# A minibinder on the surface of a GINS family protein

The binder covered a largely hydrophobic surface of a DNA replication complex GINS family protein from Nitrososphaerota. Two helices and the neighbouring strands formed this patch, with charged residues around its rim.

Target sequence: MRPEYMLEIHRIGHGMDDVKATISRNIELQVEDIAISGKEGEVMNIPLWAGEILQRNNLAELDVPDAVTDLKQALIKEQVAGEYQLATLDERFYIRLRHQMEQLDRHDRDGVEGIMMELVRMRRGKIVRLADSSRLTGELKSRITIEERLLYESISRQGGAFDGMVTKNE

Starting binder, 80 residues: MSKLKEEIENFSKEYNLYPIFKEFLSEENSEMQEVAKEALKSIEEIDFDDDDLFGRIEAEFKIFLLLRKIYLASESLGLN

Predicted starting complex, target first:
Amino acid sequence: MRPEYMLEIHRIGHGMDDVKATISRNIELQVEDIAISGKEGEVMNIPLWAGEILQRNNLAELDVPDAVTDLKQALIKEQVAGEYQLATLDERFYIRLRHQMEQLDRHDRDGVEGIMMELVRMRRGKIVRLADSSRLTGELKSRITIEERLLYESISRQGGAFDGMVTKNE
Amino acid sequence: MSKLKEEIENFSKEYNLYPIFKEFLSEENSEMQEVAKEALKSIEEIDFDDDDLFGRIEAEFKIFLLLRKIYLASESLGLN
Repeated sequence: MRPEYMLEIHRIGHGMDDVKATISRNIELQVEDIAISGKEGEVMNIPLWAGEILQRNNLAELDVPDAVTDLKQALIKEQVAGEYQLATLDERFYIRLRHQMEQLDRHDRDGVEGIMMELVRMRRGKIVRLADSSRLTGELKSRITIEERLLYESISRQGGAFDGMVTKNE
Repeated sequence: MSKLKEEIENFSKEYNLYPIFKEFLSEENSEMQEVAKEALKSIEEIDFDDDDLFGRIEAEFKIFLLLRKIYLASESLGLN
């Protein structure tokens, strides 16, 4: 399956996670199996995609973690982990971060992108090393993002294909 | 198909839908193609002419419930 396709599926999946929302105005909605009935001030858990539609229309306010703060902490943890250790990021870390970055003005978004790319470069080197040695264990899988898993798999596949080219005539 | 393509393109700018449906339609897996075809047909049935706020919100909810179907199909096929 192409990487772009898998990333799109994970973006949809991120939207399906529940978030805490505070209802801003009385609402009554029923669409298929989704029912949202709430009064001003009421707190409820709803899918992120639904919450964002309501917030855009001034019907709810969402309580979502600040991914930019998470990014800054993640960079520090990666620096402290050193060259041979991989800090932990959740599977959808970059998806969540990029989603929040789209809500920033250009100046702030460019600043966050610089920090994000510093983290990306540090971790990419570690991922390449793991792929070259074929050492992605079950524990290490819980420490990498979906993009990094796709990178690992691509490099590992290319390495196998190269080895095959060297040995195939035998 | 032309009118549906325009509606998908408008929603795609806001909700990034079109690349997903286009990918599913290009996929050689017949089950994924069936899910994409059913989703596109369902989009044609969504009433975009509703002028009130909640009618428009309900139309957007219907779009995302189609995305949920795509996600669940992908998960059941082990593609994620």

All structures were computer models, and every binding outcome was predicted from them rather than measured.

The binder's fourth helix supplied most contacts, with Phe61 nestled among target residues including Leu29, Val31, Trp49 and Ile53. Each round altered the parent, the best design so far, which was replaced only when a variant was predicted to bind better.

## Along the target's first helix

Round 1 changed binder isoleucine 70 to valine, at a helix 4 position that only grazed target Ile9. My read of the prediction was no real difference in affinity. Valine grazed Ile9 too, suggesting that the missing methyl group had contributed little.

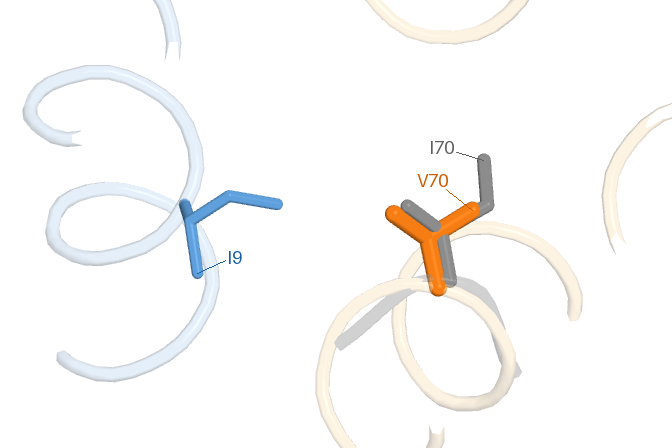
Isoleucine 70 to valine beside target Ile9, with the old side chain gray, the new one orange and target residues blue. Only one of the repeated predictions is pictured each time, with dashes for its possible hydrogen bonds; only those that persist from model to model count as bonds in the text.

Round 2 changed leucine 79 to valine in the binder's tail, where leucine rested against target Met1. The modelled binder held on about as tightly as the parent. Valine only brushed target Met1 and Met6, while binder Glu23 picked up Met1, perhaps compensating.

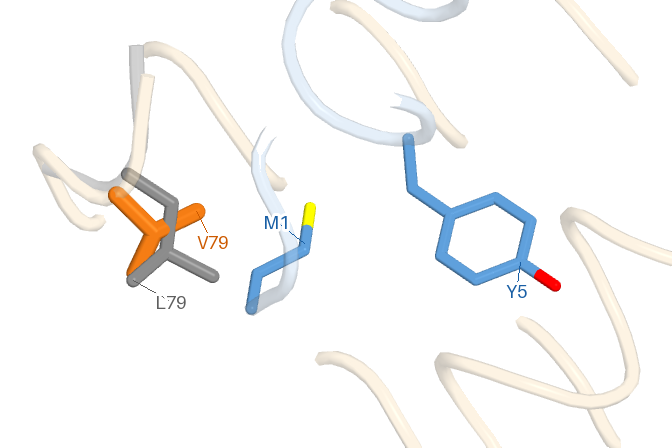
Leucine 79 to valine, with target Met1 and Tyr5.

Round 3 combined glutamate 23 to leucine with isoleucine 57 to valine. Glu23, in helix 2, had a salt bridge to target Arg2 and touched Tyr5; Ile57, in helix 4, met target Leu29, Ile53 and Asn57. Predicted binding matched the parent's. Leu23 traded the bridge for contact with target Glu4, Tyr5 and Glu8, while Val57 lost Ile53. Binder Tyr71 also lost its hydrogen bond to target Arg92, so gains and losses may have cancelled.

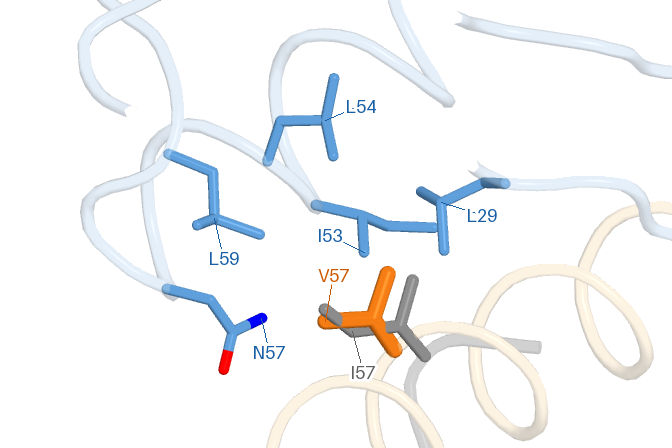
Isoleucine 57 to valine, with target Leu29, Ile53 and Asn57.

Round 4 paired tyrosine 71 to isoleucine with leucine 79 to arginine. Tyr71, in helix 4, lay across target Ile9, Ile12 and Gly13 and hydrogen-bonded to Arg92; Leu79 touched target Met1. As I saw it, the prediction was a large loss for binding. Ile71 gave up Gly13 and Arg92, and Arg79 merely skimmed target Met6. Losing the ring's reach was a plausible cause, though either substitution could have been responsible.

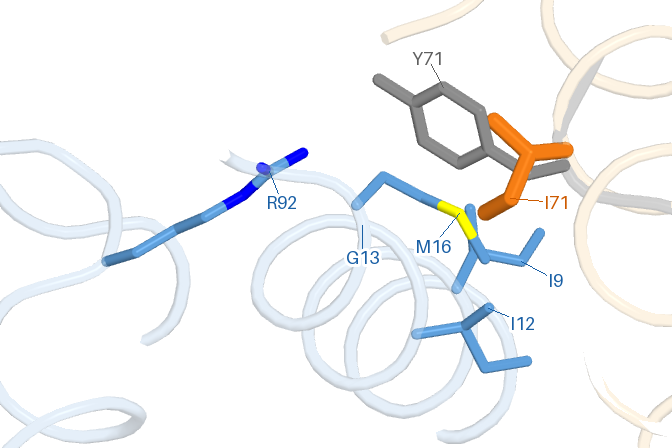
Tyrosine 71 to isoleucine, with target Ile9, Ile12, Gly13 and Arg92.

Round 5 changed aspartate 52 to serine and asparagine 80 to isoleucine. Asp52, in a loop, had no lasting hold on the target, while terminal Asn80 lightly touched target Met6, Ile9, His10 and Arg149. The pair was expected to improve binding, and this design became the parent. Ser52 stayed clear, but Ile80 settled against Ile9 and His10. A nonpolar terminus probably suited that surface, although serine's share was not separated. Elsewhere, salt bridges to target Arg2 and Arg56 disappeared.

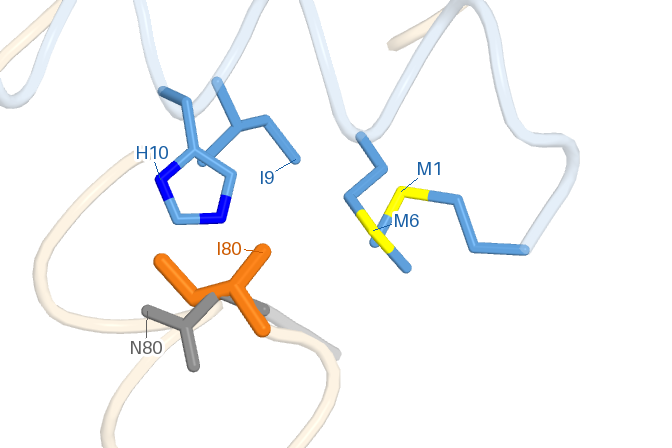
Asparagine 80 to isoleucine, with target Met6, Ile9 and His10.

Round 6 combined leucine 67 to phenylalanine with isoleucine 80 to valine. Leu67, in helix 4, touched target Ile12, and Ile80 touched target Ile9 and His10. I read the modelled affinity as essentially unchanged. Both replacements kept those partners, suggesting some latitude in hydrophobic size.

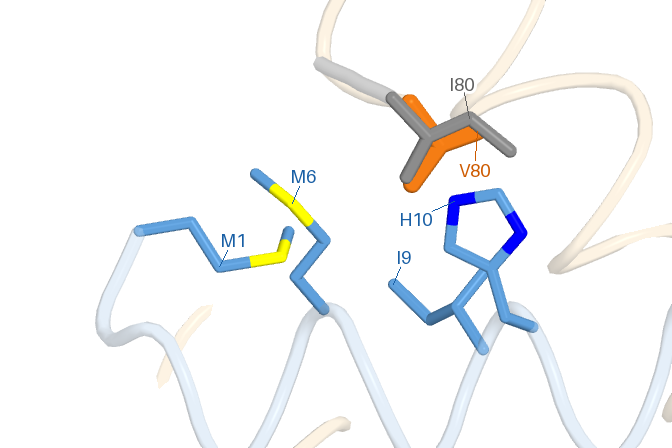
Isoleucine 80 to valine, with target Ile9 and His10.

## Around the target's strands and Asp33 loop

Round 7 changed proline 19 to lysine and leucine 65 to isoleucine. Pro19, in helix 2, leaned on target Tyr5; Leu65, in helix 4, met target Val31, Glu32, Ile34 and Trp49. Afterwards, the binder's predicted grip was about the same as the parent's. Lys19 retained Tyr5, and Ile65 lost only Trp49, a contact that seemed dispensable here.

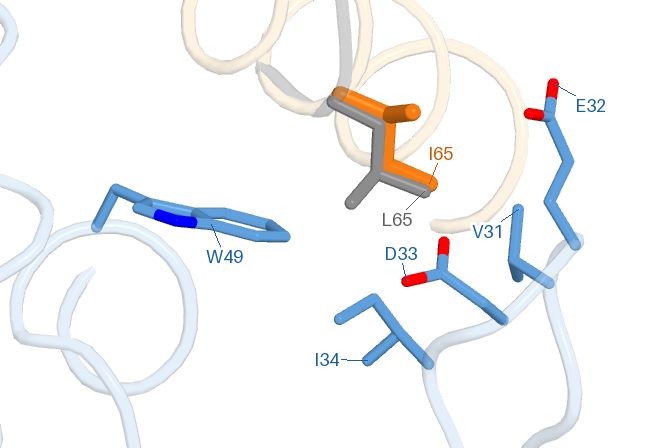
Leucine 65 to isoleucine, with target Val31, Glu32, Ile34 and Trp49.

Round 8 paired arginine 68 to leucine with isoleucine 80 to glutamine. Arg68, in helix 4, lay against target Met16 and formed a salt bridge with Asp33; Ile80 covered target Ile9 and His10. This variant was computed to bind far more weakly than the parent. Leu68 kept Met16 but could not pair with Asp33, Gln80 lost His10, and binder Tyr71 lost its bond to target Arg92. The missing charge was a likely contributor, though not isolated here.

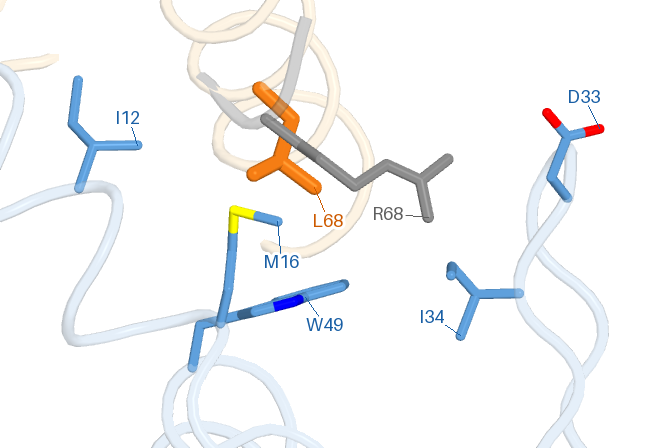
Arginine 68 to leucine, with target Met16 and Asp33.

Round 9 changed glutamine 33 to arginine in binder helix 3, where glutamine made no sustained target contact. The way I saw it, this was a predicted non-event for binding. Arginine also stayed away, presumably leaving its charge without a partner.

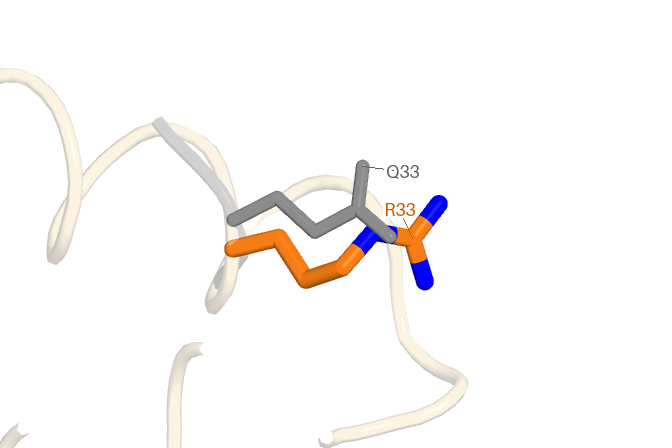
Glutamine 33 to arginine, with no target residue near enough to draw.

Round 10 changed arginine 68 to phenylalanine, at the position touching target Met16 and paired with Asp33. The substitution was expected to weaken binding greatly. Phenylalanine preserved the Met16 contact but lost the salt bridge, as leucine had. This single substitution suggested that hydrophobic contact could not replace a positive charge beside Asp33.

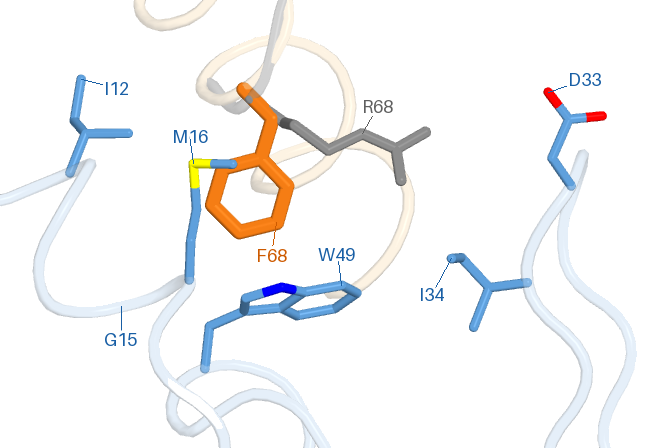
Arginine 68 to phenylalanine, with target Met16 and Asp33.

## Across the target's two helices

Round 11 combined tyrosine 71 to leucine with leucine 79 to asparagine. In this parent, Tyr71 spanned target Ile9, Ile12, Gly13 and Met16 and bonded to Arg92, while Leu79 met target Met1. My read was a probable loss in predicted affinity. Leu71 retained only Gly13, and Asn79 just grazed target Met1 and Met6. Reduced coverage of the helix could explain this, but a polar residue at 79 again confounded the comparison.

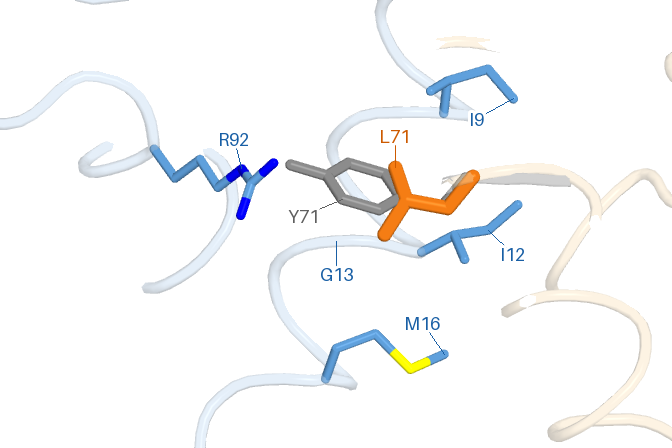
Tyrosine 71 to leucine, with target Ile9, Ile12, Gly13, Met16 and Arg92.

Round 12 changed proline 19 to glycine, where proline rested on target Tyr5. The modelled binder held on more tightly than the parent and replaced it. Glycine scarcely reached Tyr5, but binder Glu23 regained its salt bridge to target Arg2, and binder Phe64 shifted from target Ile53 to Ile12. Glycine's flexibility may have let the helices resettle, which lysine apparently had not achieved; the contacts alone left the cause unclear.

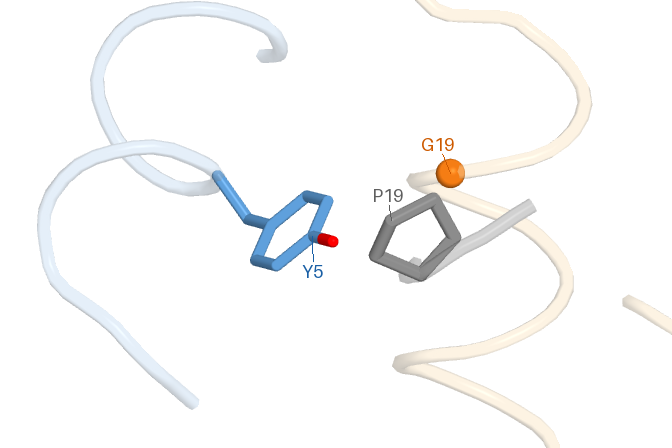
Proline 19 to glycine, with target Tyr5.

Round 13 paired leucine 65 to phenylalanine with tyrosine 71 to asparagine. Leu65 touched target Val31, Glu32, Ile34 and Trp49, while Tyr71 spanned the target's first helix and reached Arg92. Computed binding was far weaker than the parent's. Asn71 kept only target Met16, and both Phe65 and binder Phe61 lost Trp49. Asparagine was probably too small and polar to replace tyrosine, although the bulkier Phe65 may also have disturbed the central patch.

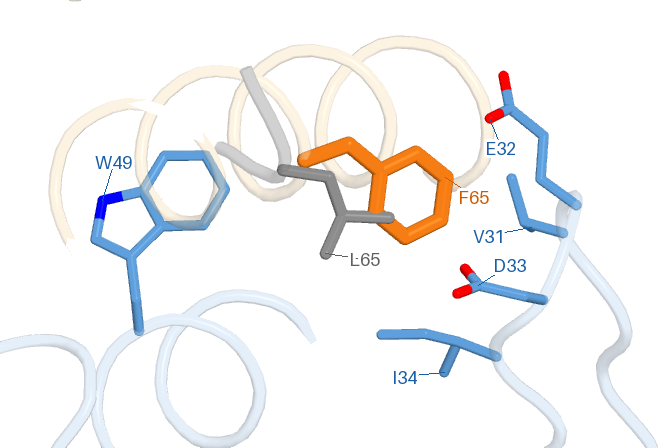
Leucine 65 to phenylalanine, with target Val31, Glu32, Ile34 and Trp49.

Round 14 changed leucine 72 to histidine, at a helix 4 position that brushed target Met16. I saw the prediction as neutral for binding. Histidine made the same faint contact, suggesting a tolerant edge position.

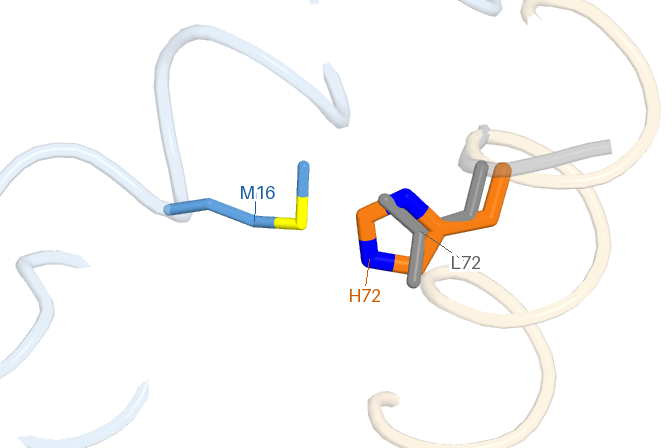
Leucine 72 to histidine, with target Met16.

Round 15 changed glutamate 60 to lysine and phenylalanine 64 to methionine, both in helix 4. Glu60 touched target Ile53, and Phe64 touched target Ile12, Gly15 and Trp49. The pair was expected to improve binding and was kept. Lys60 retained Ile53, while Met64 retained only Trp49. Binder Phe11 now reached Ile53, and binder Glu14 recovered its salt bridge to target Arg56. Flexible methionine may have made room for helix 1, or removing Glu60's charge may have favored Glu14's approach; neither substitution was tested alone.

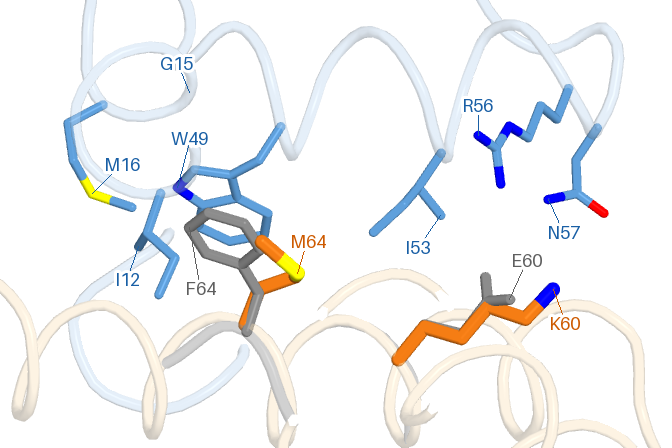
Phenylalanine 64 to methionine and glutamate 60 to lysine, with target Ile12, Trp49, Ile53 and Arg56.

## The whole interface

The best design overall carried Gly19, Ser52, Lys60, Met64 and Ile80. It was predicted to bind far better than the starting binder, with a confidently modelled interface.

Final binder: MSKLKEEIENFSKEYNLYGIFKEFLSEENSEMQEVAKEALKSIEEIDFDDDSLFGRIEAKFKIMLLLRKIYLASESLGLI

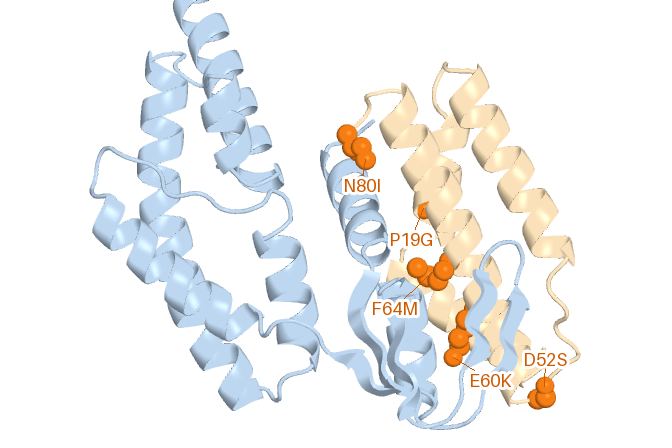
The final complex, with the target pale blue, the binder pale orange and side chains that differ from the start as orange spheres.

The predictions favored a hydrophobic face on binder helix 4, with Phe54, Ile57, Phe61 and Leu65 covering the target's strands and the helix bearing Trp49 and Ile53. Phe54 and Phe61 were never varied, so their importance was inferred from contacts. The clearest preference was for arginine at 68, opposite target Asp33. Tyrosine at 71 also appeared valuable, covering the target's first helix and reaching Arg92, although it was never changed alone.

At the edges, the models favored glycine at 19, Lys60 together with Met64, and, alongside Ser52, isoleucine or valine at 80 against target Ile9 and His10. They argued against hydrophobic replacements at 68 and, less conclusively, against smaller side chains at 71 or polar ones at 79 and 80.